Interviewer: A lysine on one of the target's strands draws polar side chains from both the framework and CDR2 of our starting nanobody. The target is a putative ubiquitin from Marseilleviridae.

Target sequence: MTKYYGTMQLFVKRFTERKVVTHTIDVDGDATVELLKHMIWQKTGILTSKQKLYCNGRCGFSNDAIIRNAFIKESTIFLS

Starting nanobody: QVQLVESGGGLVQSGDSLRLSCTASGRISSFLAVGWYRQAPGKRRELVADIYRNGDIDYADSVKGRFTISRDNTKDTVYLQMNSLKPEDTAVYYCNAISEELFQSYWGKGTQVTVSS

Predicted structure:
């Protein structure tokens, strides 16, 4: 069982017209991917239904997935 | 399978310069992005600088004008030139690389930079 420390810091990278932008997001490890997508929408304006998240060779994360089970601290998530 | 090795950290005085190196075990040019992050004790890890395969560069506001990231594809190495160092730059500096194919993230083990006043 991976030891867990509450709030997790994640780095979200996305392409814009001009450059790749890195967003830092702090999310509760007990939260869902759905909440993470809402937080990304707040920072980027990209609708949660349009967000495709890639991390460490994985994609297709369920909205119901728990953050601490889906990611590790300081992971970089690529948004396309 | 990819290993990143940082070097060049050390103890310096305020106002000094250091140059960090991050050497990849594979071709550095194959990564979408290579960059530097830092983490001070009790603080969260923060982005310092990224260099992307297309040559785009991004810096944290706190280091703009003082730090310069560069890449030497022939040596599979990314450098961070750190000028006008301040005590607040004290941290472990980590190299990070993102693969294009699978967006896999690779981290080095870090190199300590300590800036005394």
């Amino acid at each position: 069982m991976t030891k867990y420390y509450g709030t997790m810091q994640l780095f979200v990278k996305r392409f814009t017209e001009r450059k790749v932008v890195t967003h830092t997001i702090d999310v509760d490890g007990d939260a869902t991917v759905e909440l993470l997508k809402h937080m990304i929408w707040q920072k980027t304006g990209i609708l949660t239904s349009k967000q495709k998240l890639y991390c460490n060779g994985r994609c297709g994360f369920s909205n119901d997935a728990i953050i601490r089970n889906a990611f590790i601290k300081e992971s970089t998530i690529f948004l396309s | 399978q990819v290993q990143l090795v940082e070097s060049g950290g050390g103890l310096v005085q305020s106002g000094d310069s250091l140059r960090l190196s991050c050497t990849a075990s594979g071709r550095i040019s194959s990564f979408l992005a290579v960059g530097w992050y830092r983490q001070a004790p009790g603080k969260r890890r923060e982005l310092v600088a990224d260099i992307y395969r297309n040559g785009d560069i991004d810096y944290a506001d706190s280091v703009k004008g003082r730090f310069t990231i560069s890449r030497d594809n022939t040596k599979d190495t990314v450098y961070l030139q750190m000028n006008s160092l301040k005590p607040e730059d004290t941290a472990v500096y980590y190299c990070n690389a993102i693969s294009e194919e699978l967006f896999q993230s690779y981290w080095g083990k870090g190199t300590q930079v300590t800036v005394s006043s």

How does the binder sit?

Designer: That lysine, K13, meets binder Y37, D50 and Y52. The framework also covers target Q9, F11 and D26, while CDR3 runs along the N56 and G57 loop. Numbering is sequential along each chain, with no antibody scheme. All structures, and every gain, loss or tie in binding, are computed rather than measured.

Interviewer: The opening round makes F103R and Q104A in CDR3. F103 packs against target Y54 and F78, and Q104 against N56. Would this mature affinity?

Designer: No, predicted affinity stays about flat, so the start remains the parent sequence. R103 hydrogen-bonds to target Y54 and S80, perhaps offsetting the missing ring, and A104 still touches N56. Binder D50 and Y52 lose their bonds to K13.

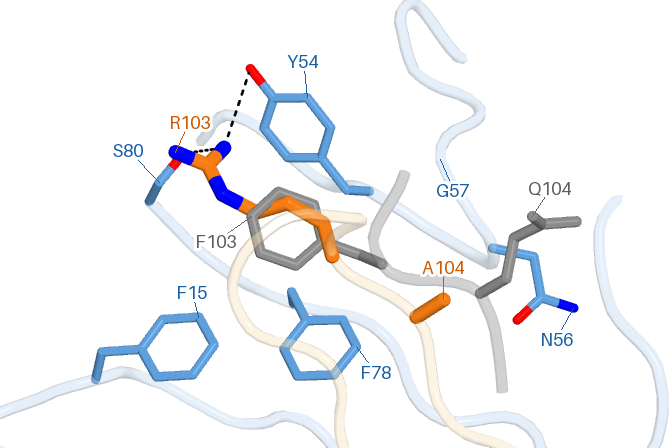
F103R and Q104A near target Y54, N56, F78 and S80, with old side chains gray, new ones orange and target residues blue. Here and below, any dashes link polar atoms that lie close in one sampled model; the text counts only contacts that most of the models share.

Interviewer: Y52N and D56N are in CDR2. Y52 bonds to target K13 and packs against V20, while D56 grazes R18 and K19. Are they likely to hurt?

Designer: Yes, the prediction is worse, with no reliable pose to inspect. Removing a ring and a negative charge may suit this basic patch poorly.

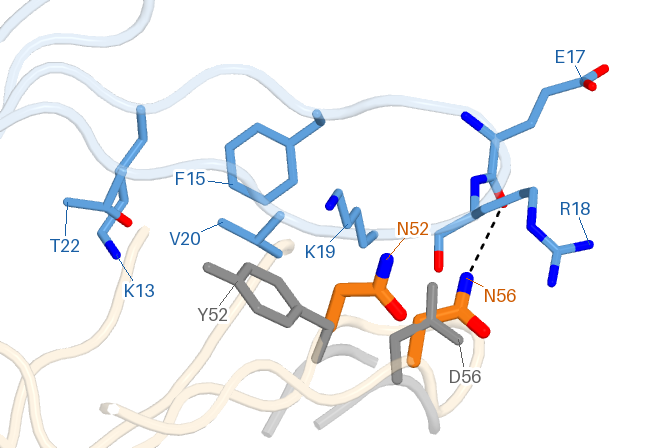
Y52N and D56N near target K13, R18, K19 and V20.

Interviewer: L102 pairs its backbone with target G57, and Q104 rests on N56. Do L102H and Q104D undermine what the parent sequence does well?

Designer: Yes, they are predicted to undermine it, and the placement becomes uncertain. Histidine could make the same backbone bond, so the old contacts don't explain this.

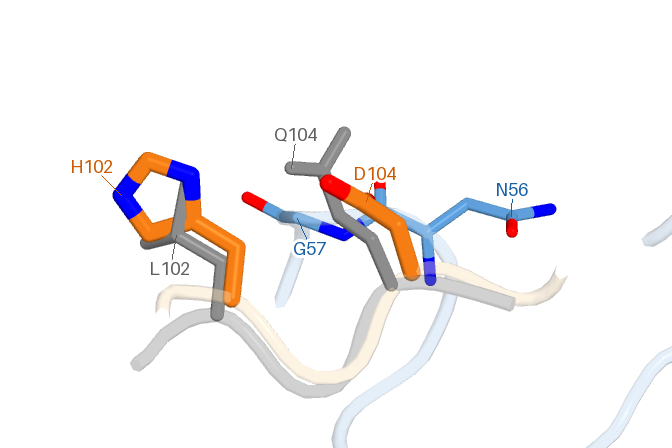
L102H and Q104D beside target N56 and G57.

Interviewer: D50 forms a salt bridge with target K13, and F103 lies against Y54 and F78. Do D50I and F103W make a better binder?

Designer: No, a poorer one in the model, without a dependable pose. That bridge vanished harmlessly in the opening round, so I suspect tryptophan's bulk or a greasy isoleucine beside the lysine.

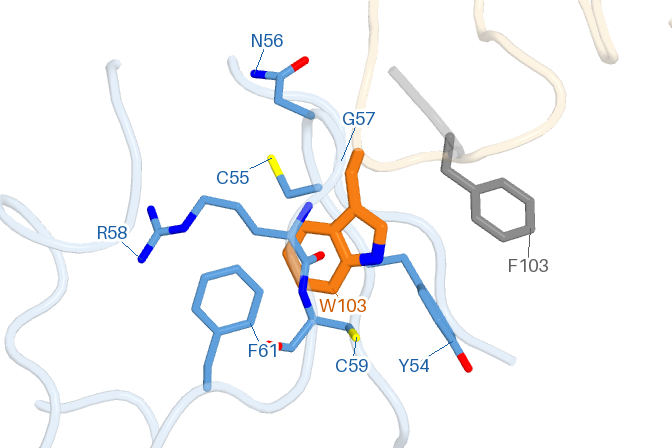
F103W near target Y54, N56 and G57, with the variant laid onto the earlier pose.

Interviewer: L32, in CDR1, touches target F15 and F78, and Y52 touches K13 and V20. How does the variant with L32I and Y52D fare?

Designer: It is predicted to fare worse, and settles into no clear position. Aspartate could pair with lysine, but probably cannot replace a ring's packing on V20. Isoleucine's different branching may matter too.

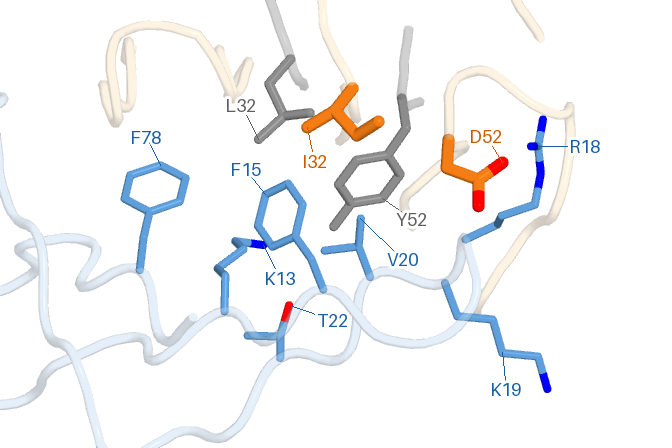
Y52D and L32I near target K13, F15, V20 and F78.

Interviewer: S99 has no steady target contact, whereas F103 has Y54 and F78. Would S99I with F103R mature affinity?

Designer: No, predicted affinity erodes and the pose is unreliable. F103R was tolerated alongside Q104A, so S99I is a suspect, perhaps through the shape of CDR3.

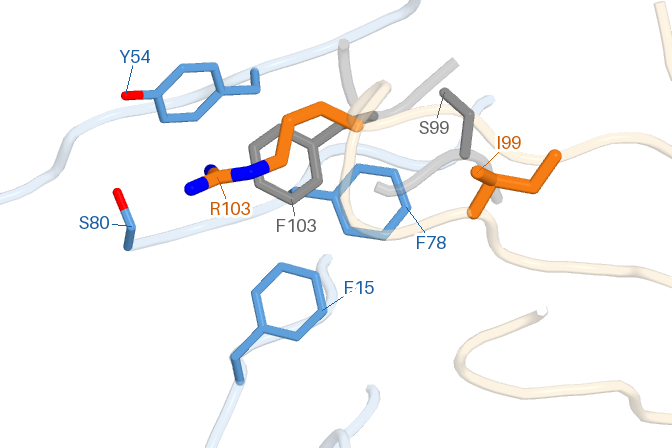
F103R and S99I near target F15, Y54, F78 and S80.

Interviewer: Also in CDR3, N96 brushes target T76 and I98 packs against it. Are N96R and I98M likely to hurt?

Designer: Yes, they are expected to, and no convincing complex emerges. Longer side chains might crowd that strand, and arginine brings positive charge near target K13.

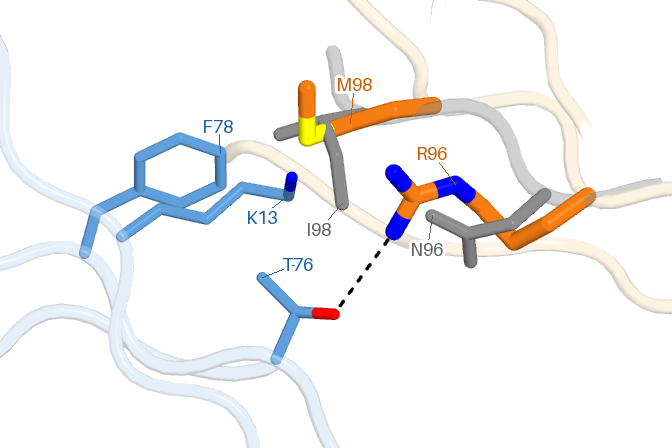
I98M and N96R near target K13, T76 and F78.

Interviewer: D58, in CDR2, salt-bridges to target K19, and I98 sits on T76. Do D58Q and I98W undermine the parent sequence?

Designer: Yes, according to the prediction, which gives no trustworthy pose. Glutamine gives up the charge pairing, and tryptophan may be too large for isoleucine's place.

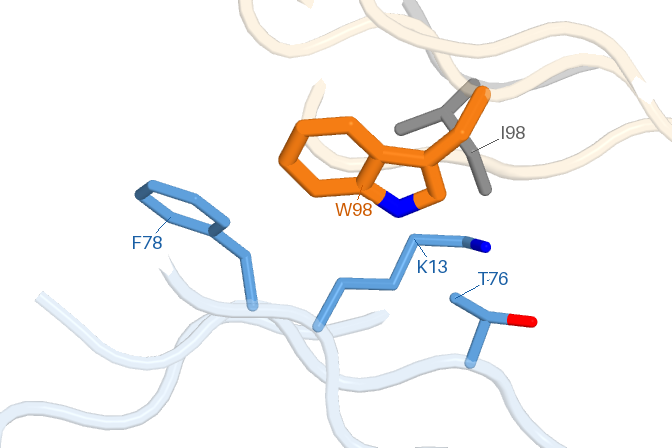
I98W near target K13, T76 and F78.

Interviewer: Y52 contacts target K13 and V20, and D58 pairs with K19. Is the version with Y52F and D58P a better binder?

Designer: No, it is modelled as poorer, with its position unresolved. The ring survives, but the hydroxyl and the acid go, and proline constrains the backbone. Any of those could be responsible.

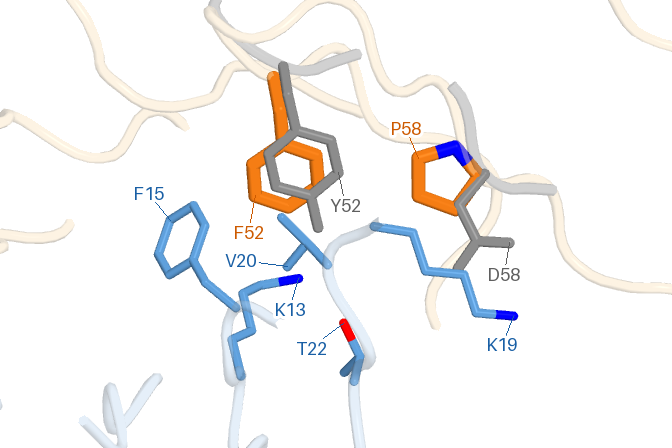
Y52F and D58P near target K13, K19 and V20.

Interviewer: L32 packs against target F15 and F78, and S105, in CDR3, makes a backbone hydrogen bond to N56. How does L32F with S105E fare?

Designer: Far better in the prediction, and it becomes the parent sequence. F32 keeps both aromatic neighbours and adds V20. E105 keeps the N56 bond, packs along S75 and T76, and hydrogen-bonds to T76's side chain and backbone. Binder Y37 loses its K13 bond. Greater reach at both positions plausibly helps, though I can't divide the credit.

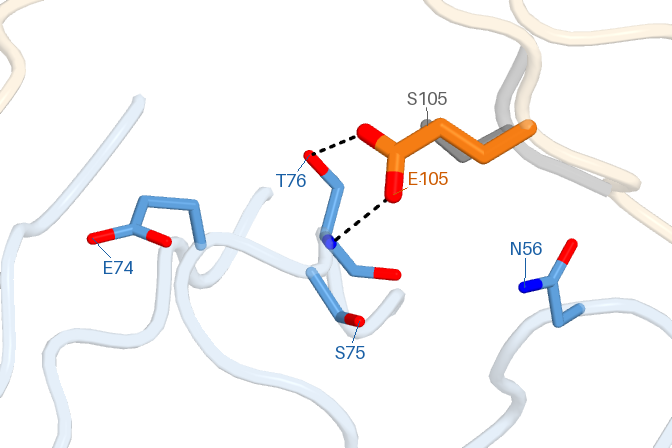
S105E beside target N56, E74, S75 and T76.

Interviewer: L102 bonds to the backbone of target G57, and E105 holds N56, S75 and T76. Would L102N and E105T mature affinity?

Designer: No, predicted affinity erodes sharply. N102 keeps the G57 bond. T105 still bonds to N56 and T76's backbone, but loses the packing and the other T76 bond, probably because it is shorter. Binder F103 also loses its N56 bond, and new contacts from W107 evidently don't compensate.

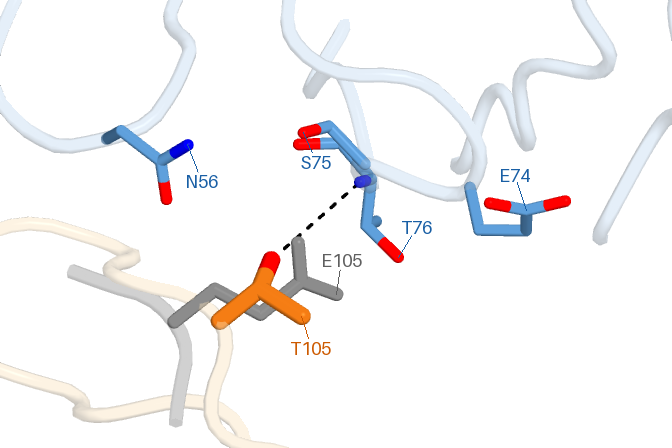
E105T beside target N56, S75 and T76.

Interviewer: I98 now packs against target K13, T76 and F78, and Q104 against N56. Are I98D and Q104A likely to hurt?

Designer: Yes, badly, in the model. D98 gains a salt bridge to K13, but the pose shifts. Binder F32 leaves F78, Y37 leaves F11, and R45 loses its Q9 bond, while A104 only skims F78. Since Q104A was tolerated earlier, I suspect the charge placed among hydrophobic neighbours.

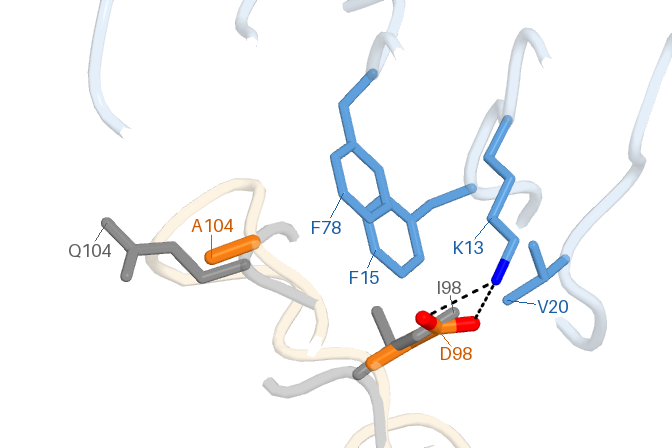
I98D and Q104A near target K13, F15 and F78, with the old binder laid onto the new pose.

Interviewer: D56 lightly touches target R18 and K19, and E105 engages N56, S75 and T76. Do D56S and E105R undermine the parent sequence?

Designer: Yes, severely in the prediction, leaving no credible pose. Both mutations make the binder more positive against an already basic face, and arginine cannot accept hydrogen bonds as glutamate does.

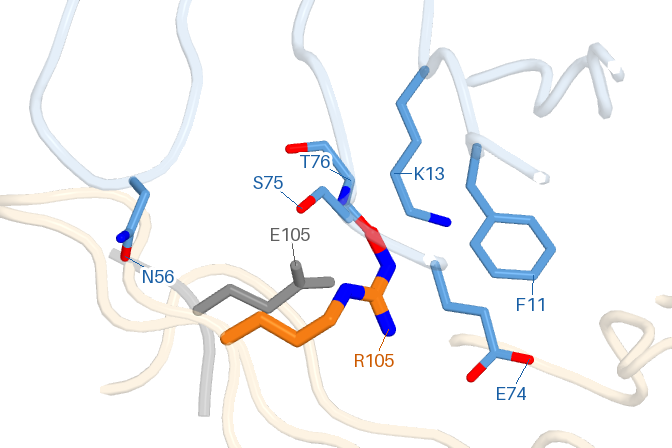
E105R near target K13, N56, S75 and T76.

Interviewer: Neither I57 in CDR2 nor E100 in CDR3 has a steady target contact. Do I57T and E100R make a better binder?

Designer: Yes, it is the better predicted binder, and both carry forward. R100 lies against target F15 and hydrogen-bonds to the backbone of T16 and E17, while T57 just grazes K19. Arginine's long stem and hydrogen-bond donors seem well suited to that loop, although its effect isn't isolated.

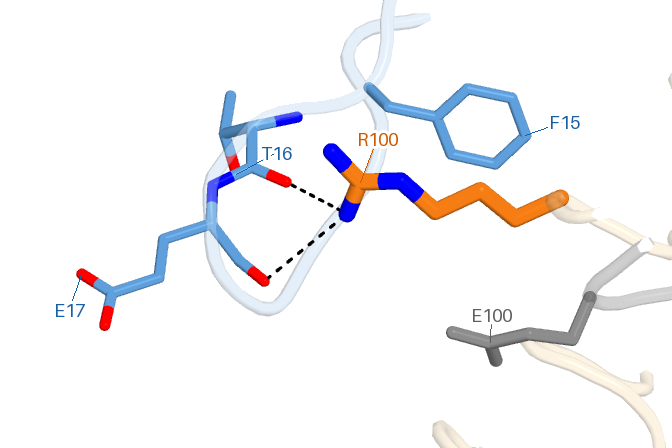
E100R beside target F15, T16 and E17, with the old binder laid onto the new pose.

Interviewer: N54, in CDR2, brushes target R18, and Q104 rests on N56. How does N54D with Q104A fare?

Designer: It is computed to fare better and becomes the parent sequence. The mutated positions keep much the same contacts, but binder D56 gains a salt bridge with target K19. Extra negative charge may suit the basic loop. Q104A has now accompanied a tie, a loss and a gain, so its own effect is unclear.

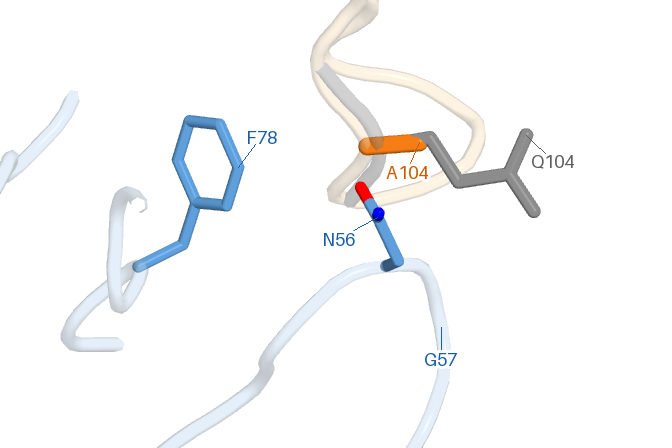
Q104A near target N56, G57 and F78.

Interviewer: F32 now packs against target F15, R18 and K19, and E105 still holds N56, S75 and T76. Would F32Y and E105S mature affinity?

Designer: No, predicted affinity erodes, so the parent sequence stays. Y32 adds hydrogen bonds to the backbone of R18 and K19. S105 retains bonds to N56 and T76 and touches F78, but loses S75 and T76's backbone, while binder R100 lets go of E17. Serine's shorter reach may outweigh what tyrosine adds.

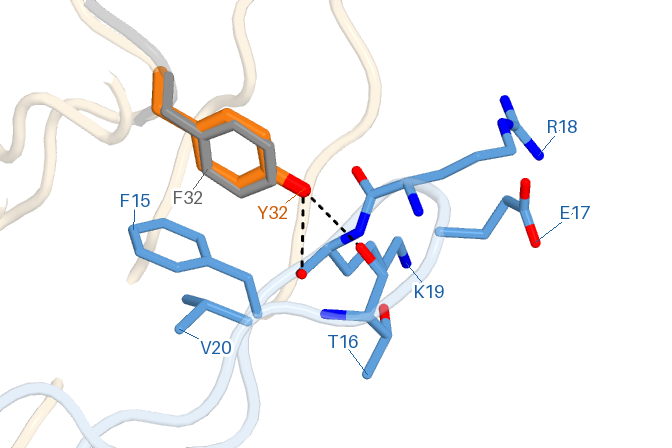
F32Y beside target F15, R18 and K19.

Interviewer: Which design comes out best overall?

Designer: The one carrying L32F, N54D, I57T, E100R, Q104A and S105E. It is predicted to bind far better than the start, with a confidently modelled interface.

Final sequence: QVQLVESGGGLVQSGDSLRLSCTASGRISSFFAVGWYRQAPGKRRELVADIYRDGDTDYADSVKGRFTISRDNTKDTVYLQMNSLKPEDTAVYYCNAISRELFAEYWGKGTQVTVSS

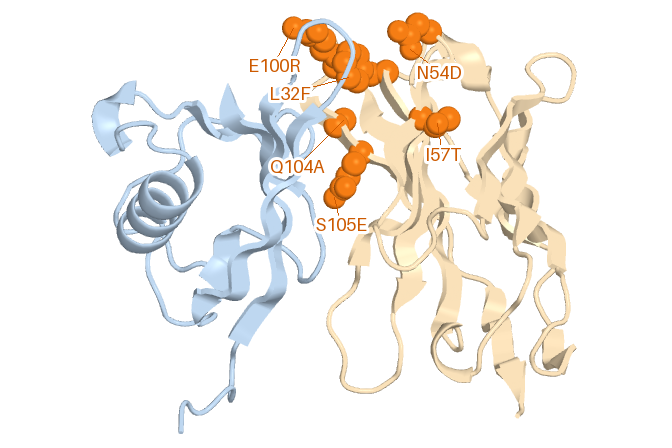
The whole final complex, target pale blue and binder pale orange, with side chains that differ from the start as orange spheres.

Interviewer: What does this target want from a binder?

Designer: The predictions favor hydrophobic packing around target F15 and F78, supplied by binder F32, I98 and F103, though arginine at 103 was tolerated once. They favor glutamate at 105 reaching target T76, arginine at 100 reaching the T16 and E17 backbone, and CDR3 backbone pairing with N56 and G57. In CDR2, they favor Y52 against target V20 and acidic residues facing R18 and K19. Framework Y37, R44, R45 and W107, never mutated, together cover target Q9, F11, K13 and D26.

They disfavor replacing Y52 or I98, removing the acids at 56 and 58, and putting a short or positive side chain at 105. Because mutations came in pairs, those preferences remain inferences, and an added salt bridge or hydrogen bond does not guarantee a better prediction.